User: I have two sequences to compare.
Target, a transcriptional activator domain-containing protein from Lentzea (possibly one domain of it): MCEAEITEVRARYVHNLLALGELRLVTADPVQAWRLADRALRLEPFEPRGHRLALAAALRARNPQRTAETRARVLDSLRQLGVRPDPATEILLRQSVSS
Starting binder, a nanobody: EVQLVESGGGLVQPGGSLRLSCAASGGSSSDSVMGWFRQAPGKEREFVAAIVEDIGFTAYADSVKGRFTISADNSKNTAYLQMNSLKPEDTAVYYCAKINTPDKFDWGQGTLVTVSS

Modelled complex:
Amino acid sequence: MCEAEITEVRARYVHNLLALGELRLVTADPVQAWRLADRALRLEPFEPRGHRLALAAALRARNPQRTAETRARVLDSLRQLGVRPDPATEILLRQSVSS
Amino acid sequence: EVQLVESGGGLVQPGGSLRLSCAASGGSSSDSVMGWFRQAPGKEREFVAAIVEDIGFTAYADSVKGRFTISADNSKNTAYLQMNSLKPEDTAVYYCAKINTPDKFDWGQGTLVTVSS
Repeated sequence: MCEAEITEVRARYVHNLLALGELRLVTADPVQAWRLADRALRLEPFEPRGHRLALAAALRARNPQRTAETRARVLDSLRQLGVRPDPATEILLRQSVSS
Repeated sequence: EVQLVESGGGLVQPGGSLRLSCAASGGSSSDSVMGWFRQAPGKEREFVAAIVEDIGFTAYADSVKGRFTISADNSKNTAYLQMNSLKPEDTAVYYCAKINTPDKFDWGQGTLVTVSS
């Protein structure tokens, strides 16, 4: 298997993790949703969909320590990229401070 | 107690658009998820789209991403599903759901969407 095929398989796996995690979140399992996002972010640390899922799941689970840790992880990733968060990510980051 | 009323279903040609509405009454509006599921004849109910109202998080099934948009109007306690570029495989009964806790789903009665030439 060449590097391009390995990269495509990893991207598909991350997509599937995030899709499942989003479903877990909206069907009332935020703890598992967070775990799926965490797993996705270990493979693709800069994926905005993963950032948003992790933040939303932590907020939904009402776990202040996990929320703060997730916020810090997302901000560190954005700092490494030198970019501003997109509007949807920014809303979740703002919510993560006030909880 | 939560009551959910779906509307906006109907018959539409392929490539057409429909907008579904789900009006909720009763219950708490905070910390809730409003979502849409659909069930085609002979198939299991499947997730379509949802919005976590208090934080604005949205999620979509892959089969509808880019074609459907979920939104909410908190002043009317209503969620909307804008369905564009409709295909025959989108034919189903569409159910609104409200989820306040991990173990509780409240369902509407459903509205039929038929996409046929």
Where do they meet, and how sure is any of this?

Reply: The site is mostly helical. Leu23, Leu25, Val26, Leu53, Ala56, Leu59 and Leu92 of the target give it a greasy surface, and the target's Arg24, Arg49, Arg52, Arg60 and Arg62 add positive charge around it. The binder's Val33, Phe47, Ala50, Ile55, Phe57 and Ala59 cover the greasy part, its Asp31 pairs with Arg62, and its CDR3 lies near the target's Thr27 and Ala28. Residues are numbered sequentially along each chain. The structures and the outcomes alike are computed, and no laboratory experiment has tested any of these effects. Each trial is compared with the best design so far, the reference.

User: Trial 1 is P102R, in CDR3. Pro102 packs against the target's Ala28. What does arginine do there?

Reply: The change is predicted to be harmless, with affinity about level, so the reference stays as it is. Arg102 gives up Ala28 and forms a salt bridge with the target's Asp29. The new charge pair may simply offset the lost packing.

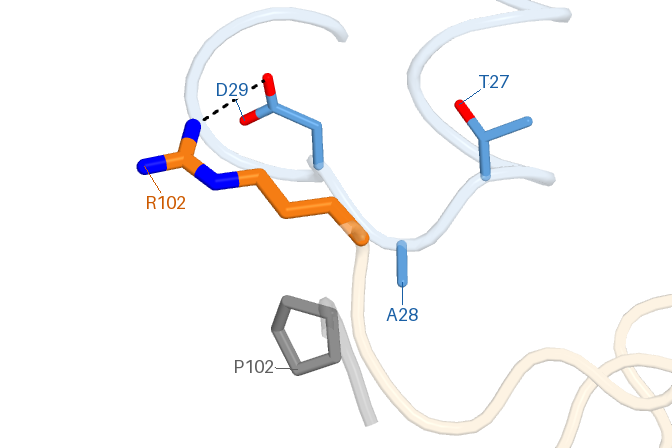
P102R beside the target's Thr27, Ala28 and Asp29, with the old side chain gray, the new one orange and the target's residues blue. These views use one predicted model apiece and draw its polar contacts as dashes; the text goes by what most predictions agree on, which may be fewer bonds.

User: Trial 2 is V33D, in CDR1, where Val33 rests on the target's Val26. How does aspartate fare?

Reply: It is predicted to be very harmful, and the reference is kept. The model no longer settles on a reliable binding arrangement, so the contact with Val26 can't be counted on. A likely reason is that a charged side chain is a poor partner for greasy Val26, even with Arg60 nearby.

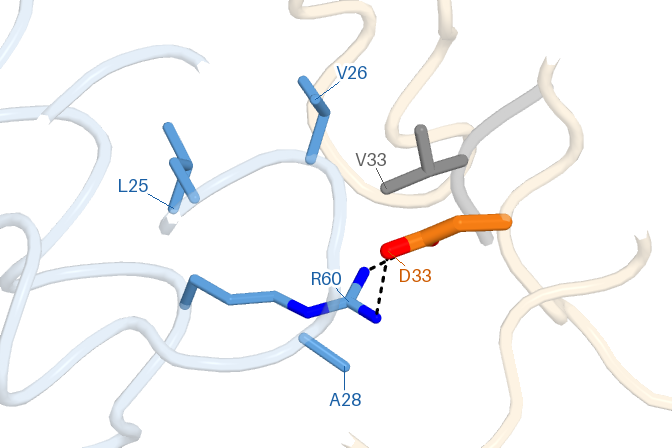
V33D with the target's Leu25, Val26, Ala28 and Arg60.

User: Trial 3 combines S32R in CDR1, V52S in CDR2 and F105L in CDR3. What happens?

Reply: Predicted affinity is far lower, and none of the three changes is carried forward. Before, Ser32 and Val52 only grazed the target's Arg60, while Phe105 packed against Thr27. Afterwards there is no dependable arrangement to read contacts from. Arginine at 32 would bring positive charge towards Arg60, which may hurt, but the trial can't separate the three.

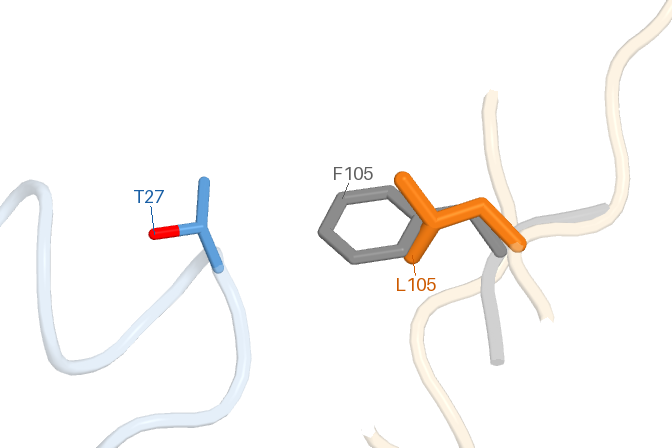
F105L near the target's Thr27, with the variant laid onto the earlier design's pose.

User: Trial 4 is F57I. Phe57, in CDR2, touches the target's Glu22, Leu25, Leu53 and Ala56. Can isoleucine stand in?

Reply: This change is predicted to diminish binding severely, so Phe57 stays in the reference. The predicted interface is lost as a confident arrangement. Isoleucine is greasy too, but it is smaller and has no aromatic ring, so it probably fills this broad contact less well.

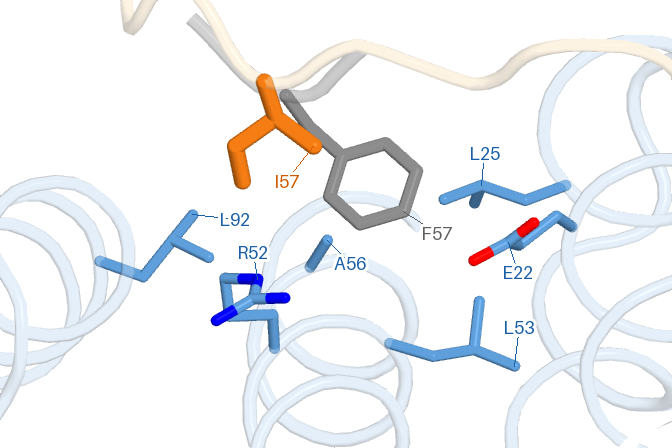
F57I among the target's Glu22, Leu25, Arg52, Leu53, Ala56 and Leu92, with the variant laid onto the earlier design's pose.

User: Trial 5 is D54N, also in CDR2. Asp54 makes only slight contact with the target's Gln95. What is the effect?

Reply: The modelled interaction gets much weaker, and the reference keeps Asp54. Asparagine is close to aspartate in size but lacks its charge, and the model finds no trustworthy arrangement for it. So slight a starting contact doesn't explain so large a drop.

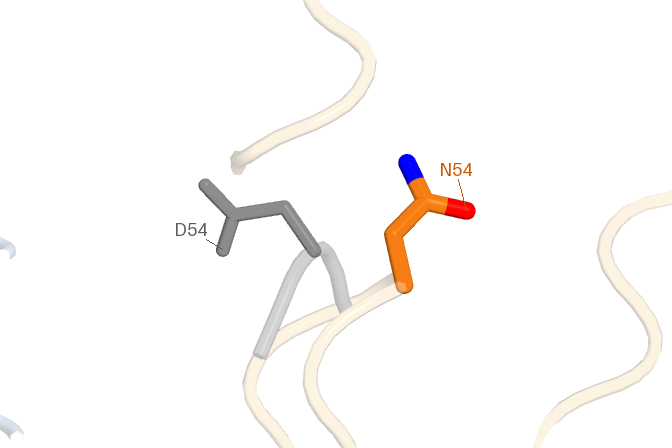
D54N, with the variant laid onto the earlier design's pose and no target residue close enough to be drawn.

User: Trial 6 makes F57Y in CDR2 together with P102G and F105V in CDR3. And the result?

Reply: Together they are predicted to be strongly harmful, and the reference is unchanged. Phe57 had its broad greasy contact, Pro102 had Ala28 and Phe105 had Thr27; none of these can be placed with confidence afterwards. Tyrosine would put a polar hydroxyl into a greasy patch, and the other two changes shrink side chains. Any of these could contribute, and the trial doesn't say which does.

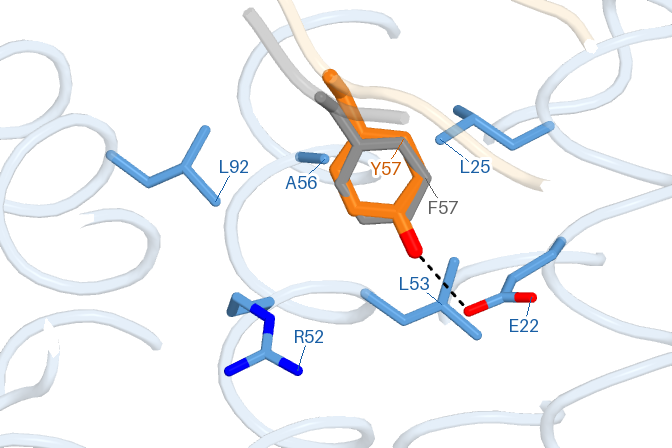
F57Y with the target's Glu22, Leu25, Arg52, Leu53, Ala56 and Leu92.

User: Trial 7 is I55L. Ile55, in CDR2, sits against the target's Ala56 and Gln95. Does leucine do the same job?

Reply: No: predicted affinity falls a long way, and Ile55 remains. The contacts with Ala56 and Gln95 give way to an arrangement the model can't fix. The two side chains are equally greasy and equal in size, so the difference may lie in their shape.

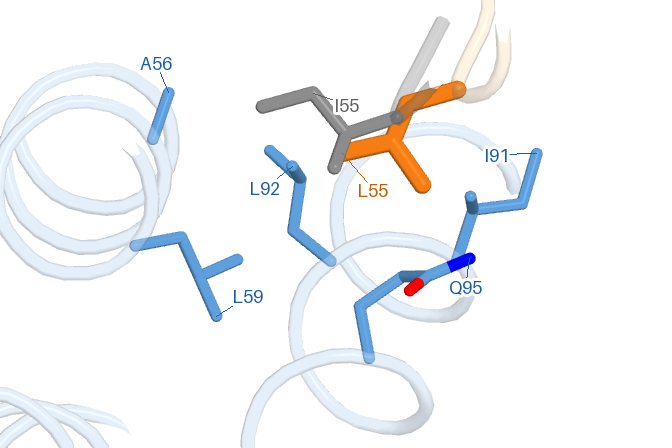
I55L near the target's Ala56, Leu59, Ile91, Leu92 and Gln95, with the variant laid onto the earlier design's pose.

User: Trial 8 is V52I. Val52, in CDR2, only brushes the target's Arg60. What does isoleucine change?

Reply: It is predicted to boost binding by a large margin, and V52I enters the reference. Ile52 now packs against the target's Leu25, Val26 and Arg60. Elsewhere, Phe57 gains Val26 and loses Glu22. The extra carbon probably lets the side chain cover more of the greasy surface.

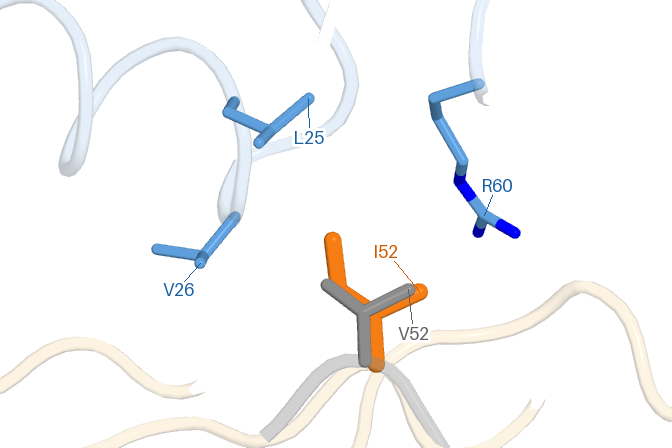
V52I with the target's Leu25, Val26 and Arg60.

User: Trial 9 adds V33T in CDR1 and T101N and P102R in CDR3. How does the set do?

Reply: The modelled interaction gets stronger, and all three changes join the reference. Thr33 keeps the packing on the target's Val26 and adds a hydrogen bond to Arg60, which suits a side chain both small and polar. Asn101 still only skims Ala28, and Arg102 packs there as Pro102 did. P102R alone was neutral in the starting design, which points towards the other two changes, but nothing isolates either one.

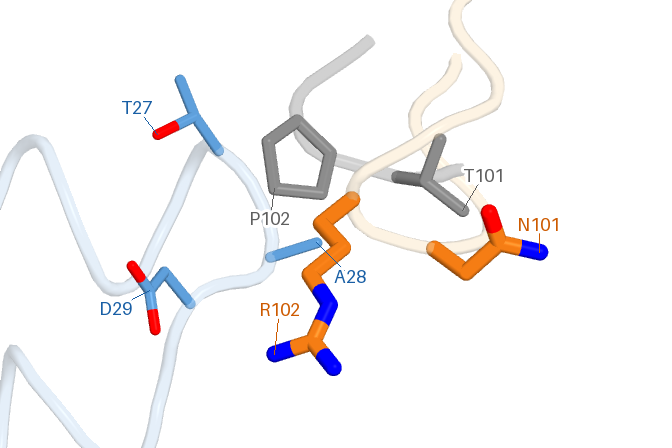
P102R and T101N near the target's Thr27, Ala28 and Asp29.

User: Trial 10 combines D31N and S32G in CDR1 with R102K in CDR3. What is predicted?

Reply: Predicted affinity is lower, and the reference stays put. Asp31 had a backbone hydrogen bond to the target's Arg60 and a salt bridge with Arg62; Asn31 merely grazes Arg60. Gly32 and Lys102 have no steady contact with the target, though the binder's Asp103 gains Ala28. Losing the negative charge at 31 may matter beside these arginines, but the three changes came together.

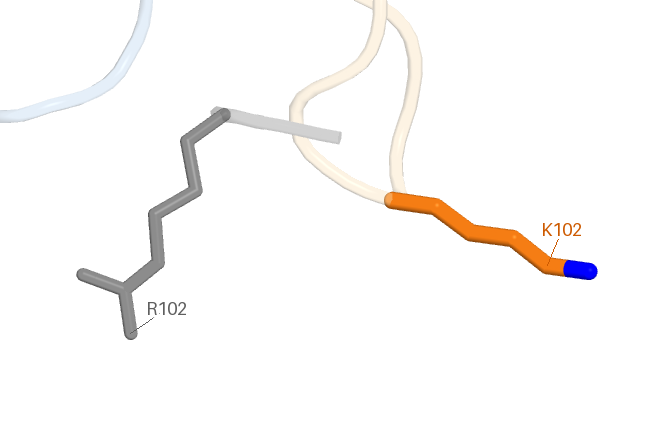
R102K, with the old binder laid onto the new pose and no target residue close enough to be drawn.

User: Trial 11 is A59Y. Ala59, in CDR2, lies against the target's Glu22. What does tyrosine do?

Reply: The change is predicted to be very harmful, and Ala59 is retained. The model can't place the partners reliably any more. Tyrosine is far bulkier than alanine, so crowding is a plausible cause.

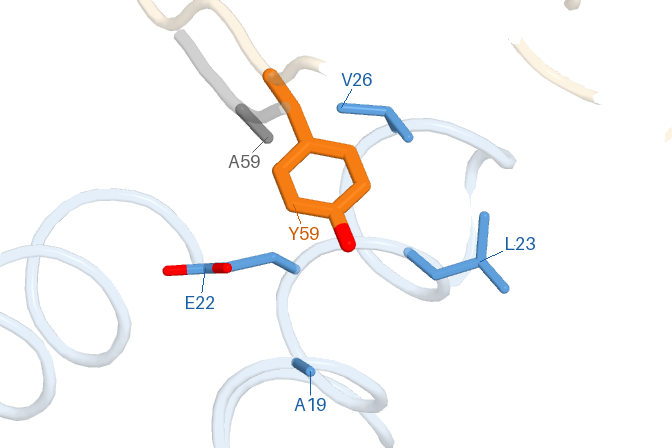
A59Y with the target's Ala19, Glu22, Leu23 and Val26.

User: Trial 12 joins S32E and T33D in CDR1 with R102F in CDR3. Where does that lead?

Reply: To a much weaker modelled interaction, so none of the changes is kept. Thr33 had packed on the target's Val26 and bonded to Arg60, and Arg102 had packed on Ala28; no dependable contacts replace them. Aspartate at 33 was also harmful by itself in trial 2, so it is a reasonable suspect, though the other two changes can't be cleared.

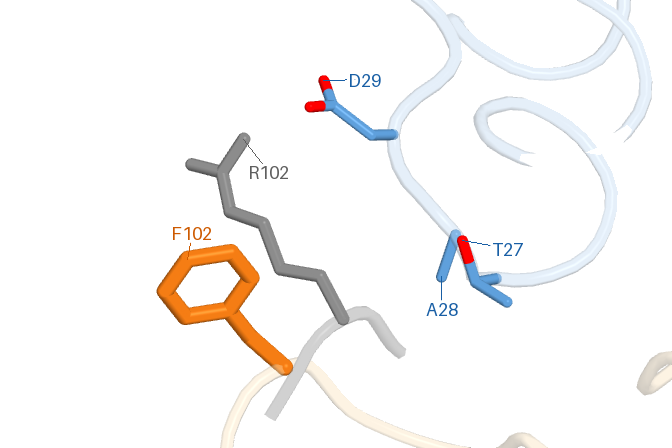
R102F near the target's Thr27, Ala28 and Asp29, with the variant laid onto the earlier design's pose.

User: Trial 13 is R102K alone, in CDR3. Does it matter which positive residue sits there?

Reply: Hardly: the change is predicted to be harmless, with no real difference in affinity, and the reference keeps Arg102. Lys102 has only light contact with the target's Thr27 and Ala28, where arginine packed on Ala28. Both carry the same charge, which may be why they are interchangeable. The loss in trial 10 therefore probably came from D31N, S32G or both.

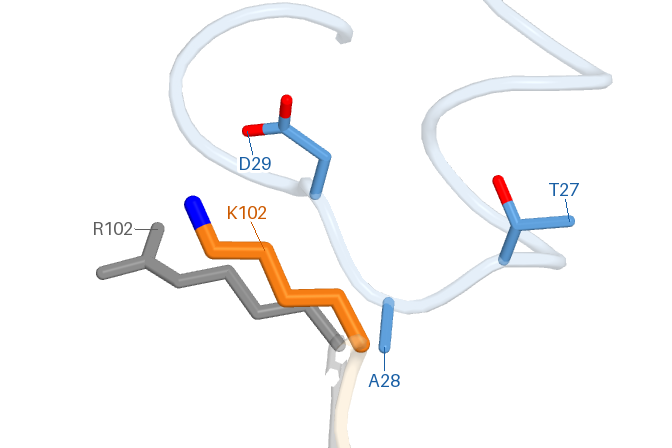
R102K beside the target's Thr27, Ala28 and Asp29.

User: Trial 14 is A50Q, in CDR2, where Ala50 packs on the target's Val26. What does glutamine do?

Reply: It is predicted to diminish binding greatly, and the reference holds on to Ala50. The contact with Val26 is no longer modelled with any confidence. Glutamine is both longer and more polar than alanine, and either trait could sit badly against this greasy spot.

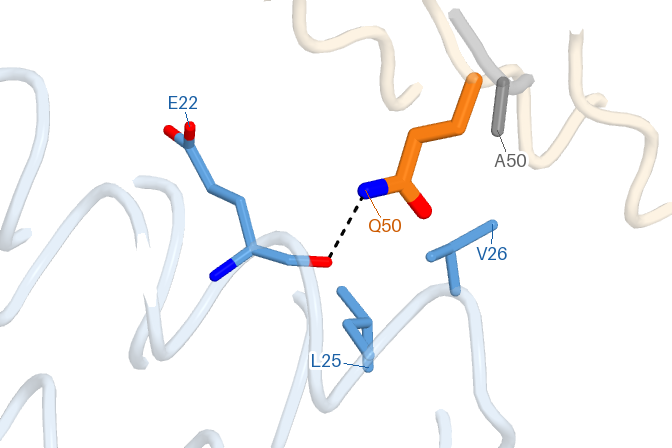
A50Q with the target's Glu22, Leu25 and Val26.

User: Trial 15 is N100Y, in CDR3. Asn100 has no steady contact with the target. What does tyrosine bring?

Reply: Predicted affinity is higher, and N100Y becomes part of the reference. The contacts don't explain why. Tyr100 only skims the target's Ala28, while the binder's Asp31 loses its backbone hydrogen bond to Arg60, Phe47 loses Val26 and Asp54 loses a salt bridge with Arg60. Asp31 does still hold a salt bridge with Arg60.

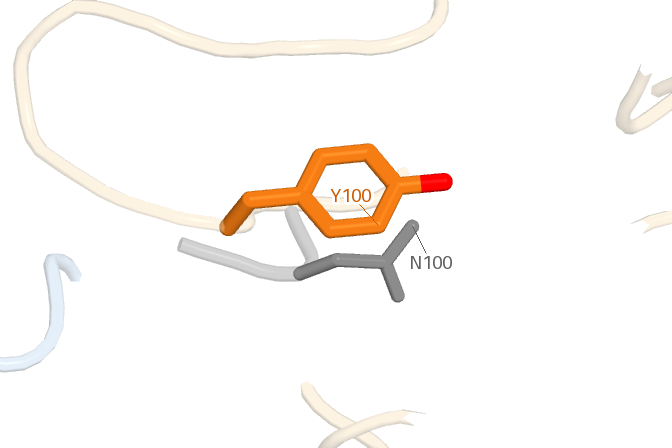
N100Y, with the old binder laid onto the new pose and no target residue close enough to be drawn.

User: Trial 16 puts F57I into the present reference, where Phe57 packs on the target's Leu25, Leu53, Ala56 and Leu92. What is the prediction?

Reply: A large drop in affinity, as in trial 4, so Phe57 stays. This time a pose can be read, and it has shifted. Ile57 packs only on Glu22, and the binder also loses the hydrogen bond from Asp62 to His15 and the packing of Ile99 on Thr27. New contacts from Asp31, Phe47 and Ala59 don't make up for it. The smaller, non-aromatic side chain again seems unable to fill the space.

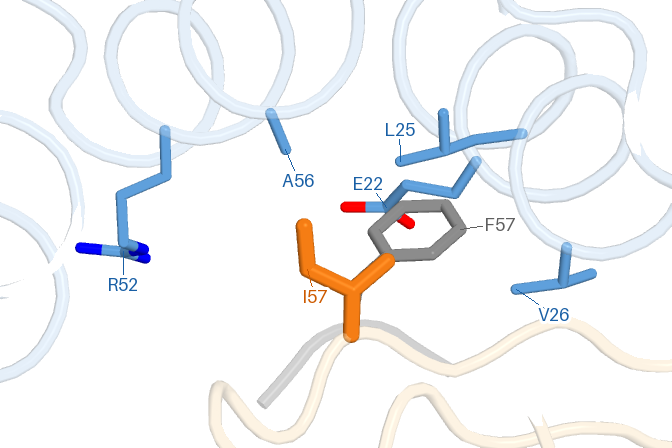
F57I with the target's Glu22, Leu25, Val26, Arg52 and Ala56, with the old binder laid onto the new pose.

User: Trial 17 combines D31S in CDR1 with I99L and Y100A in CDR3. How does it come out?

Reply: The set is predicted to be strongly harmful, and the reference is untouched. Ser31 loses the salt bridge with the target's Arg60, and Ala100 loses its light touch on Ala28. Yet Leu99 keeps Thr27 and adds Ala28, Asp54 picks up a salt bridge with Arg60, and Arg102 gains one with Asp29. The contacts alone don't account for so large a loss, and no single change can be blamed.

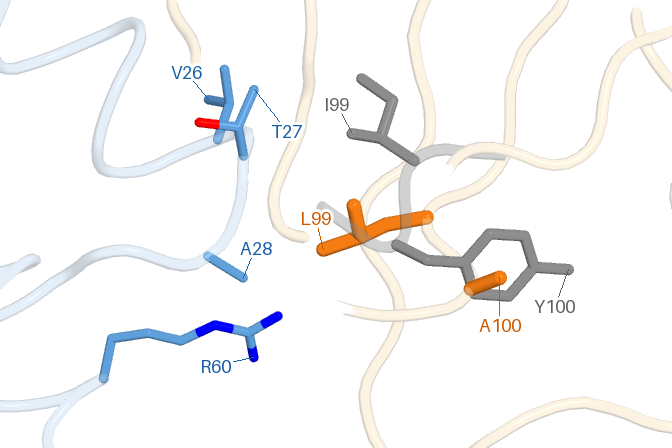
I99L and Y100A with the target's Val26, Thr27, Ala28 and Arg60.

User: Trial 18 brings D54S in CDR2 and N101T and F105L in CDR3. What then?

Reply: Predicted affinity is practically unchanged, and the reference stands. All three residues had only light contacts. Ser54 still grazes the target's Gln95, Thr101 still grazes Thr27, and Leu105 loses its faint touch on Thr27, while Phe57 gains Val26. With so little at stake at these positions, a flat result is unsurprising. It does sit awkwardly with the harm predicted for D54N in the starting design, so position 54 remains unsettled.

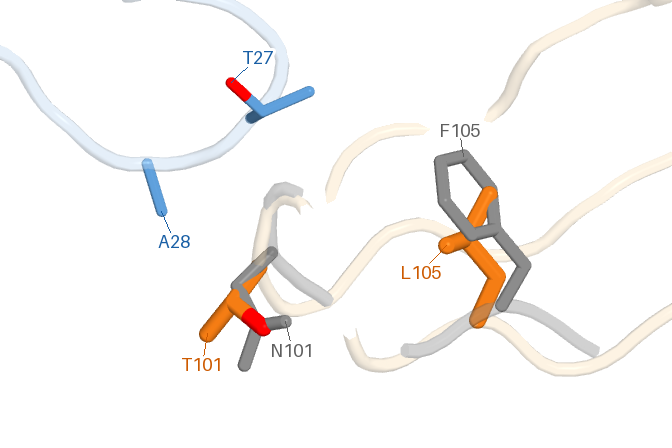
N101T and F105L near the target's Thr27 and Ala28.

User: Which design is the best overall, then?

Reply: The one reached in trial 15, which carries V33T, V52I, N100Y, T101N and P102R. Its predicted affinity is far higher than that of the starting design.
Best design: EVQLVESGGGLVQPGGSLRLSCAASGGSSSDSTMGWFRQAPGKEREFVAAIIEDIGFTAYADSVKGRFTISADNSKNTAYLQMNSLKPEDTAVYYCAKIYNRDKFDWGQGTLVTVSS

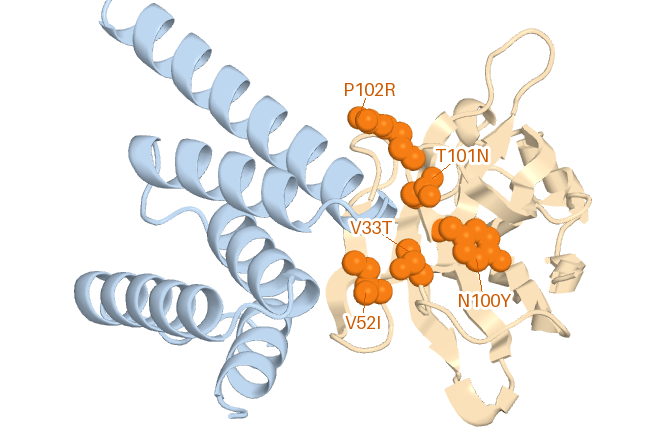
The whole final complex, with the target pale blue, the binder pale orange and the side chains that differ from the start shown as orange spheres.

User: What does this target want from a binder?

Reply: The predictions favor a close-fitting, greasy CDR2 centre. Position 57 needs a large aromatic: phenylalanine spans the target's Leu25, Leu53, Ala56 and Leu92, and isoleucine failed there in both designs tried. Position 52 favors isoleucine over valine, and position 55 favors isoleucine over leucine. Positions 50 and 59 appear to need something small, since alanine outdid glutamine at 50 and tyrosine at 59.

In CDR1, position 33 should be small and uncharged. Valine works, threonine can also bond to Arg60 and came in with a predicted gain, and aspartate is best avoided. Negative charge at 31 suits the target's arginines, but it was replaced only alongside other changes, so that advice is tentative.

CDR3 is more forgiving in places. Position 102 tolerates proline, arginine or lysine, and tyrosine at 100 is favored over asparagine for reasons the contacts don't show. Leucine at 105 appeared in one harmful set and one harmless set, so it supports no firm rule.

Above all, the predictions advise against putting charge or mismatched bulk against the greasy surface around Val26, and against trimming the aromatic at 57.